Shaping a Minibinder for a Trm112 Family Protein

Let us begin with an isoleucine. It sits in a loop of our target, a Trm112 family protein from Nitrospirota, just after two acidic residues and at the head of a run of greasy ones. We approached that site with a 68-residue minibinder. Every structure and outcome you will hear about came from computation, and none from an experiment.

The target, possibly one domain of the full protein: MRFGEGLRRAQGGVMAETKDFSGKVNIDQELLAILCCPETKQDVVLANDALIARLNDRIAKRELKNKAGQPVSEKLDGGLIRADKKILYPIREDIPVMLIEEGIPIEGLA

The starting binder: SFIQELLEKIGMRGKNIEELTPQQLRVVIKNAKDVGEEVQQIIIDVFAKKEGISREEAIKKFEKILNQ

Predicted structure:
Amino acid sequence: MRFGEGLRRAQGGVMAETKDFSGKVNIDQELLAILCCPETKQDVVLANDALIARLNDRIAKRELKNKAGQPVSEKLDGGLIRADKKILYPIREDIPVMLIEEGIPIEGLA
Amino acid sequence: SFIQELLEKIGMRGKNIEELTPQQLRVVIKNAKDVGEEVQQIIIDVFAKKEGISREEAIKKFEKILNQ
């Protein structure tokens, strides 16, 4: 019950500023059923948490670009992955961004 | 129509804007930054109707979603 009030001072260093992903993205199944890739019309599904974490690590290192060649600078709350697993569309604040140029190539990362 | 073109552009298949749920409409709004004012006003009117809110309240929510 007592977890190290003294130890917490030394260990609890606030490392991550972006712990605001404590809740899951809230995307209902009806929305997923009607969305498709705007480029290829393939189905999309919700990306798993491990992929999102890897992408967010690359974002923090400034190593991720979208299809327009722009650096992805904001963390993802989630993503919609295209059925062929080559493109991810970002989800921020429970809203997918479904623009072709904002898609994130994920080949080799998924 | 311009609305149908928008829905196709963002990958929403087989739907008319009047058929969308409020969450689905928020996706349309988020991806409507570059559409013309006439299309935006239609989206706002549909959104107000589906949310059961005034047009003024719908405009405020529309702008919030666009700018997030």

That isoleucine is the target's Ile95. The binder's second helix lay along it, with Lys30 against Ile95, Val27 against the target's Leu31 and Pro96, and Asn31 hydrogen-bonded to the backbone of the target's Pro96 and Met98. Nearby, the binder's Gly11 and Arg13 paired backbone to backbone with the target's Cys36 and Ile34. Each mutant was compared with the best design so far, which I will call the parent sequence.

For I10V, in the binder's first helix, the predicted outcome was essentially no change in affinity. Ile10 had only grazed the target's Leu35, Cys36, Pro38, Met98 and Leu99. The smaller valine still brushed Leu35 and Met98, so the missing carbon apparently mattered little. The parent sequence stayed.

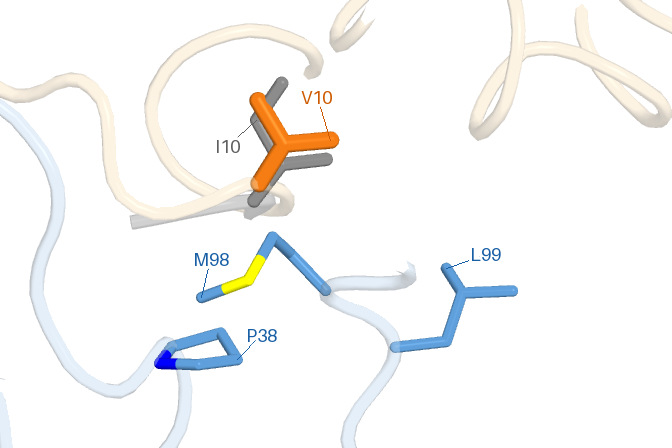
The I10V edit near the target's Pro38, Met98 and Leu99, with the old side chain gray, the new one orange and target residues blue. Throughout, dashed lines are the polar contacts of just the one model drawn; the text counts only contacts that most of the models share.

Incorporating K9L and I10M was predicted to reduce affinity. Both original residues had lightly touched the target's Pro38, Met98 and Leu99. The mutant could not be placed reliably on the target, so no contacts could explain the loss, and both edits were dropped.

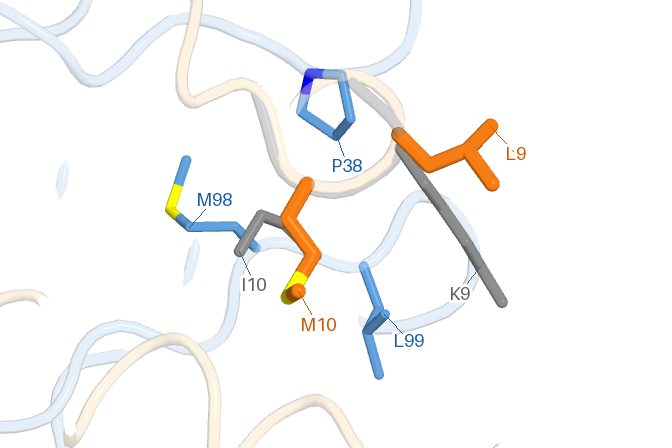
K9L and I10M beside the target's Pro38, Met98 and Leu99.

With Q23H and I65L, the binder's modelled hold on the target was about the same. In the second helix, Gln23 had hydrogen-bonded to the backbone of the target's Asn26 and Asp28; histidine bonded to the backbone of Asp94 instead, perhaps a fair exchange. In the fourth helix, leucine gave up Ile65's faint contact with the target's Ile95. Neither edit was kept.

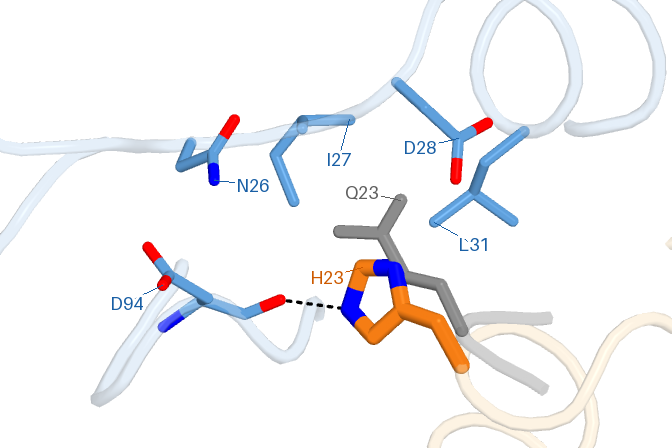
Q23H with the target's Asn26, Asp28, Leu31 and Asp94.

The binder was next changed by A32S, and what followed was a predicted enhancement of binding. Neither alanine nor serine, in the loop after the second helix, touched the target consistently, so the contacts offered no explanation. This mutant became the parent sequence.

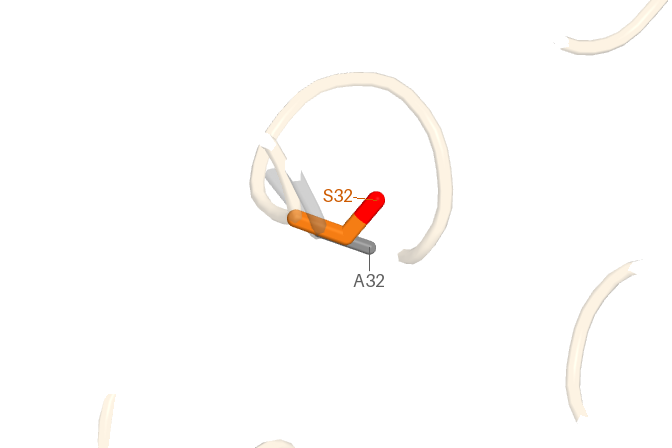
A32S, with no target residue near enough to be drawn.

The affinity of the mutant carrying M12I and K61E was estimated to be far higher than that of the parent sequence. In the binder's first loop, Met12 had rested on the target's Ile34 and Leu35, whereas isoleucine rested on Ile34 alone. Position 61, in the fourth helix, made no lasting contact either way. A less flexible side chain at 12 may have steadied the loop, but the contacts did not account for the gain, and the edits could not be separated. Both were carried forward.

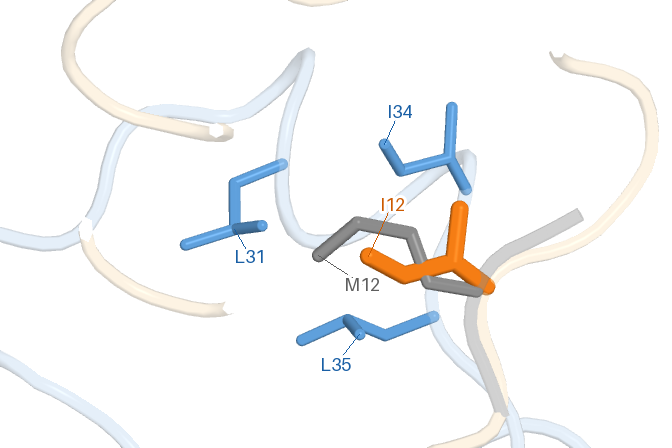
M12I beside the target's Leu31, Ile34 and Leu35.

For R26Q with V27H, both in the second helix, the prediction was a large loss of affinity. Glutamine lost Arg26's light touch on the target's Ile95. Histidine kept Val27's partners, Leu31 and Pro96, and added Leu35 and Met98, but the binder's Asn31 came away from the target's Val97 and Met98. A polar ring may have fitted badly among those greasy side chains. The pair was discarded.

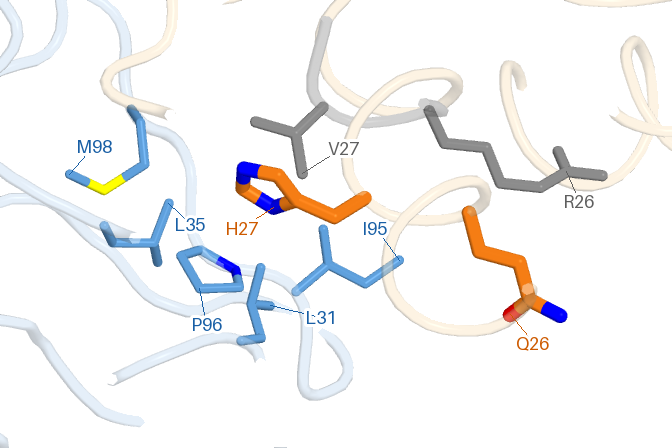
R26Q and V27H with the target's Leu31, Leu35, Ile95, Pro96 and Met98.

Incorporating Q24A and K30R into the same helix was expected to boost affinity. Alanine barely reached the target's Leu31 and Ile34, where Gln24 had packed. Arginine, like Lys30, lay against the target's Ile95, but it also hydrogen-bonded to the backbone of Arg92 and Ile95. Its guanidinium group can donate to several carbonyls at once, a plausible source of the gain, although neither edit was tested alone. Both entered the parent sequence.

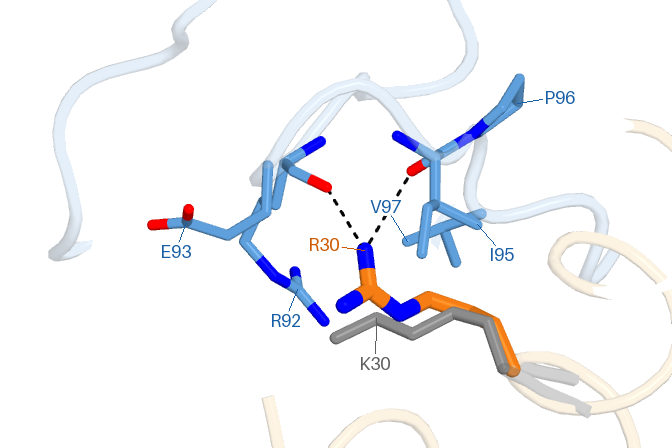
K30R alongside the target's Arg92, Glu93, Ile95, Pro96 and Val97.

With N31E and K33R, the predicted hold loosened sharply. The binder's Asn31 had bonded to the backbone of the target's Pro96 and Met98 and packed against Val97 and Met98; the longer, charged glutamate merely leaned on Leu99. In the following loop, arginine lost Lys33's slight contact with the target's Leu99 and Glu102. The missing hydrogen bonds seemed the likelier cause, and the parent sequence stood.

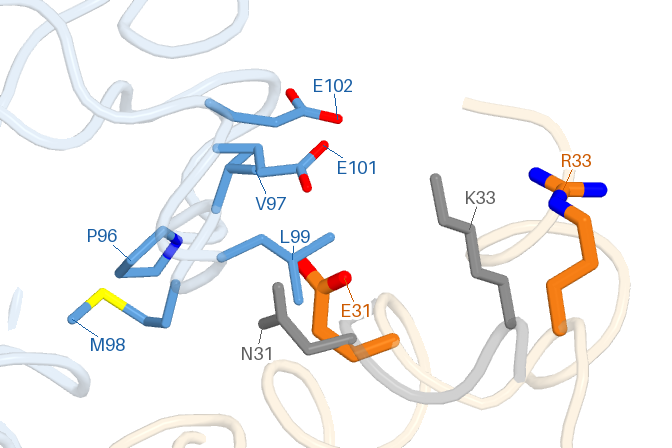
N31E and K33R near the target's Pro96, Val97, Met98, Leu99 and Glu102.

Next the binder received Q40H and K64R, and the computed result was enhanced binding. Position 40, in the third helix, stayed clear of the target with either residue. In the fourth helix, Lys64 had no regular partner, but arginine formed a salt bridge with the target's Glu93, while the binder's Gln68 stopped packing there. The charge pair may explain the improvement, though Q40H could have contributed. Both edits were retained.

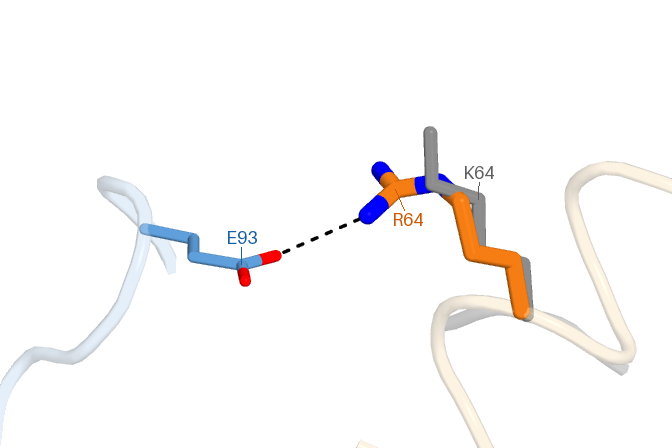
K64R and the target's Glu93.

The mutant with I10Q and Q23L had an estimated affinity far below that of the parent sequence. Glutamine put a polar group at position 10, still skimming the target's Pro38 and Met98. Leucine at 23 kept contact with the target's Leu31 but could not make Gln23's hydrogen bonds to Asn26 and Asp28. Either mismatch could have been costly, and neither edit survived.

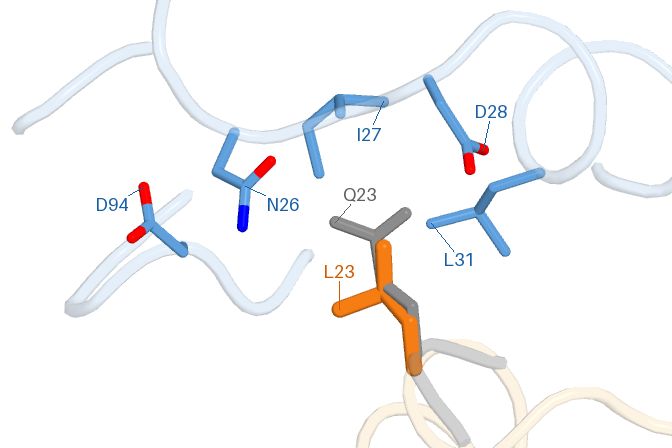
Q23L with the target's Asn26, Asp28 and Leu31.

For I10H with I65M, the predicted outcome was a steep fall in affinity. Histidine only brushed the target's Leu35 and Met98, and methionine barely met Ile95, against which the binder's Ile65 had by now settled. The binder's Arg30 and Asn31 also lost their bonds to the target's Ile95 and Pro96 respectively, suggesting that the second helix had been disturbed. The edits were set aside.

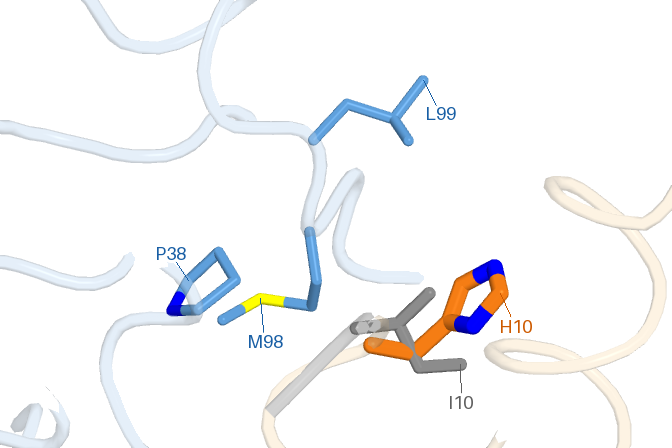
I10H near the target's Pro38, Met98 and Leu99.

Incorporating R30W alone was predicted to reduce affinity greatly. Tryptophan packed on the target's Ile95 and Val97, as arginine had, but made no hydrogen bonds to the backbone of Arg92 or Ile95. The binder's Asn31 and Ile65 lost packing too. Greasy bulk was apparently no substitute, and Arg30 stayed.

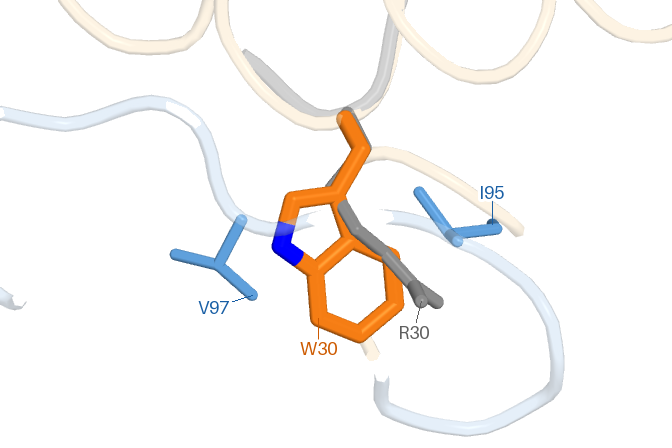
R30W by the target's Ile95 and Val97, with the old binder laid onto the new pose.

With R30Q, the modelled hold loosened greatly. Glutamine still lay on the target's Ile95, but lost arginine's backbone bonds and its contact with Val97. An amide can donate hydrogen bonds, so I would infer that this position also needed arginine's reach, and perhaps its charge. The parent sequence was unchanged.

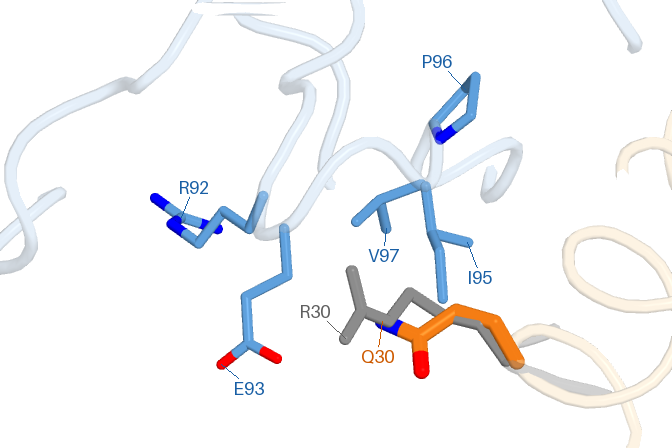
R30Q with the target's Arg92, Glu93, Ile95, Pro96 and Val97.

The binder was then altered by V27Y and Q68Y, and severe impairment of binding was predicted. Tyrosine at 27 spread beyond valine's contacts onto the target's Leu35 and Met98. At the binder's tail, the other tyrosine traded Gln68's hydrogen bond with the target's Glu74 for packing on Arg92 and Glu93. The binder's Arg30 gained a salt bridge to Glu93 but lost its bond to Ile95, and Arg26 left Ile95, as though a ring had wedged the helix aside. Both edits were rejected.

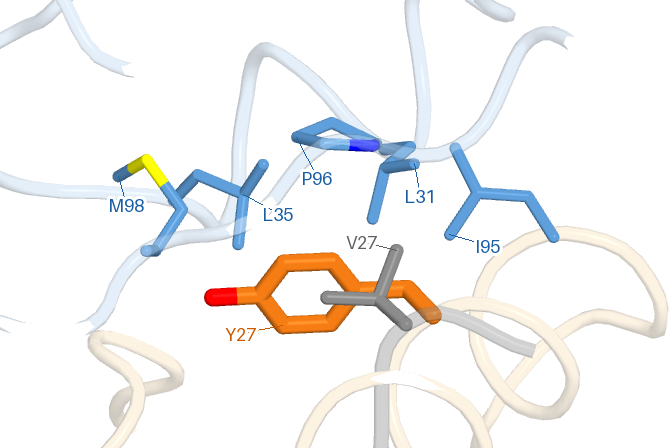
V27Y among the target's Leu31, Leu35, Ile95, Pro96 and Met98.

The N31D mutant's affinity was estimated to be lower than that of the parent sequence. Aspartate, nearly asparagine's shape, kept the packing on the target's Val97, Met98 and Leu99 and the bond to the Met98 backbone. It lost the bond to Pro96. Proline's backbone can only accept a hydrogen bond, and charged aspartate has none to donate, which probably explains the loss. Asn31 remained.

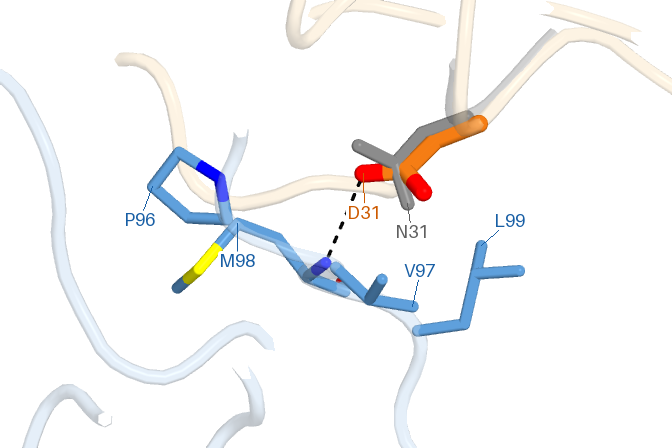
N31D against the target's Pro96, Val97, Met98 and Leu99.

For Q23M with R30N, the computed outcome was a large loss of affinity. Methionine packed on the target's Leu31 and Ile95 without Gln23's backbone bonds. The short asparagine still touched Ile95 and bonded to the target's Pro96 backbone, but gave up arginine's bonds to Arg92 and Ile95. That fitted the apparent need for reach at 30, though both edits may have hurt. Neither was adopted.

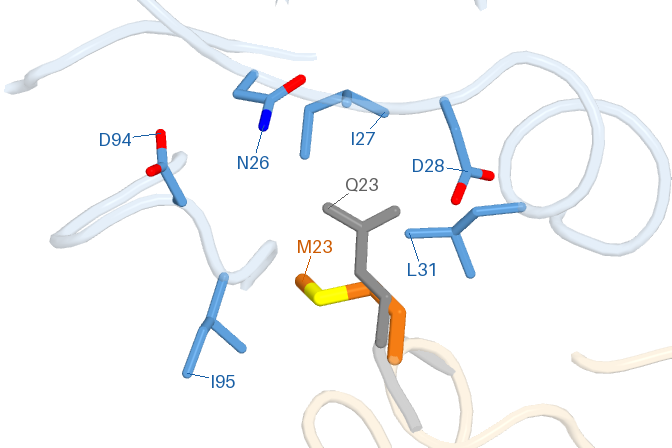
Q23M near the target's Asn26, Asp28, Leu31 and Ile95.

Incorporating R26H and V27W was expected to cut affinity sharply. Arg26 had packed on the target's Ile95, and Val27 on Leu31 and Pro96, but no trustworthy arrangement emerged for the mutant. Tryptophan may simply have been too big, though there were no contacts to confirm it. The parent sequence stayed.

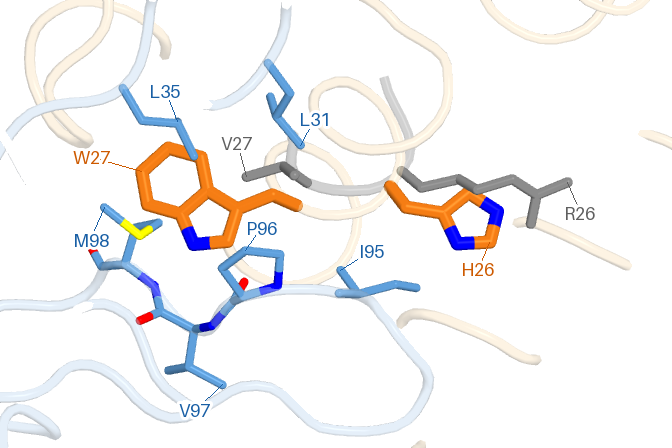
R26H and V27W by the target's Leu31, Leu35, Ile95, Pro96 and Met98, with the mutant laid onto the earlier design's pose.

With I10L, the predicted hold loosened. Leucine grazed the same target residues as isoleucine, namely Cys36, Pro38, Met98 and Leu99, so the contacts did not explain it. Since valine had been tolerated, branching next to the backbone may have mattered here. Ile10 was kept.

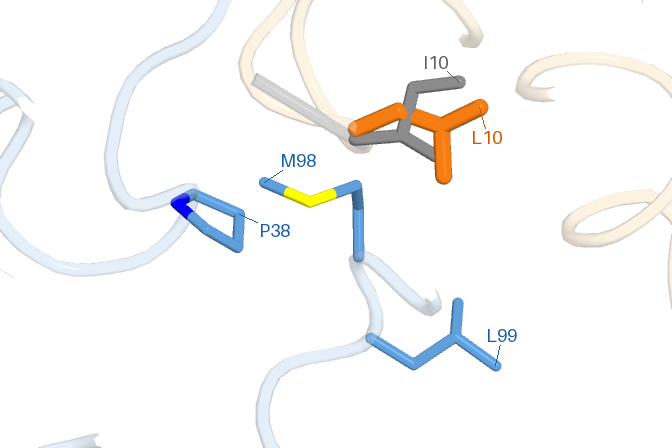
I10L beside the target's Pro38, Met98 and Leu99.

The binder was changed by N31T, and what followed in the model was impaired binding. Threonine packed on the target's Met98 and Leu99 but made neither of asparagine's backbone bonds, presumably lacking the amide's geometry. The binder's Arg30 also lost its bond to the target's Ile95 and came near the like-charged Arg92. The edit was dropped.

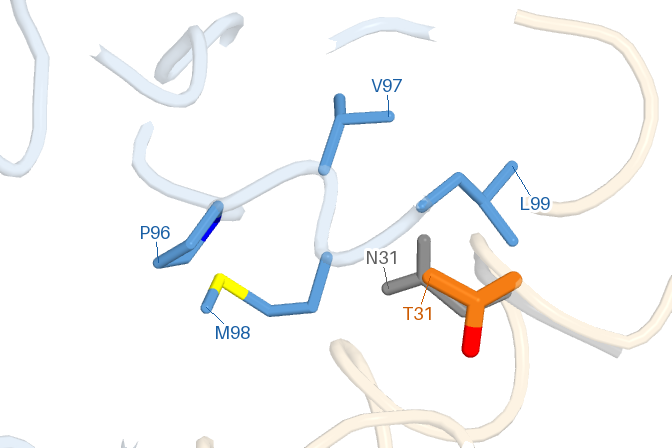
N31T with the target's Pro96, Val97, Met98 and Leu99.

The best design overall therefore carried M12I, Q24A, K30R, A32S, Q40H, K61E and K64R. It had a confidently modelled interface and was predicted to bind far better than the starting binder.

Its sequence: SFIQELLEKIGIRGKNIEELTPQALRVVIRNSKDVGEEVHQIIIDVFAKKEGISREEAIKEFERILNQ

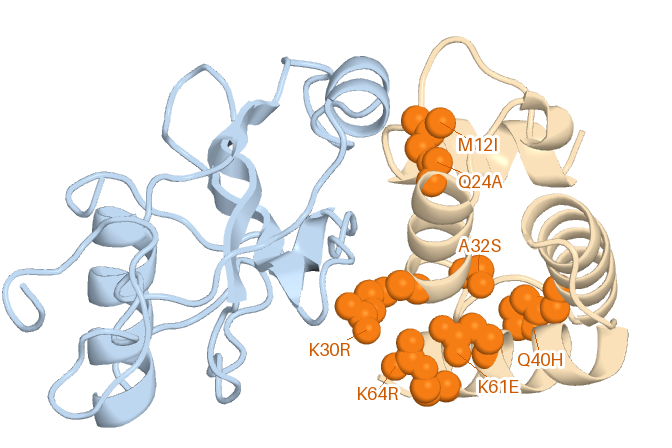
The final complex, with the target pale blue, the binder pale orange and the side chains that differ from the start as orange spheres.

So what did this target want? Above all, the predictions favored side chains that hydrogen-bonded to its backbone from Arg92 to Met98 while lying on its greasy residues. On the binder, that meant arginine at 30 and asparagine at 31, and even single replacements of either lowered predicted affinity. They also favored isoleucine or valine at 10 and, on evidence from paired edits, a small hydrophobic residue at 27, a polar one at 23, and arginine at 64 facing the target's Glu93. The binder's Gly11 and Arg13, never edited, held the other flank through backbone bonds and Arg13's salt bridge to the target's Asp43. The predictions argued against rings at 27, greasy residues at 23, polar ones at 10 and acids at 31, and they gave no reward for simply touching more of the target.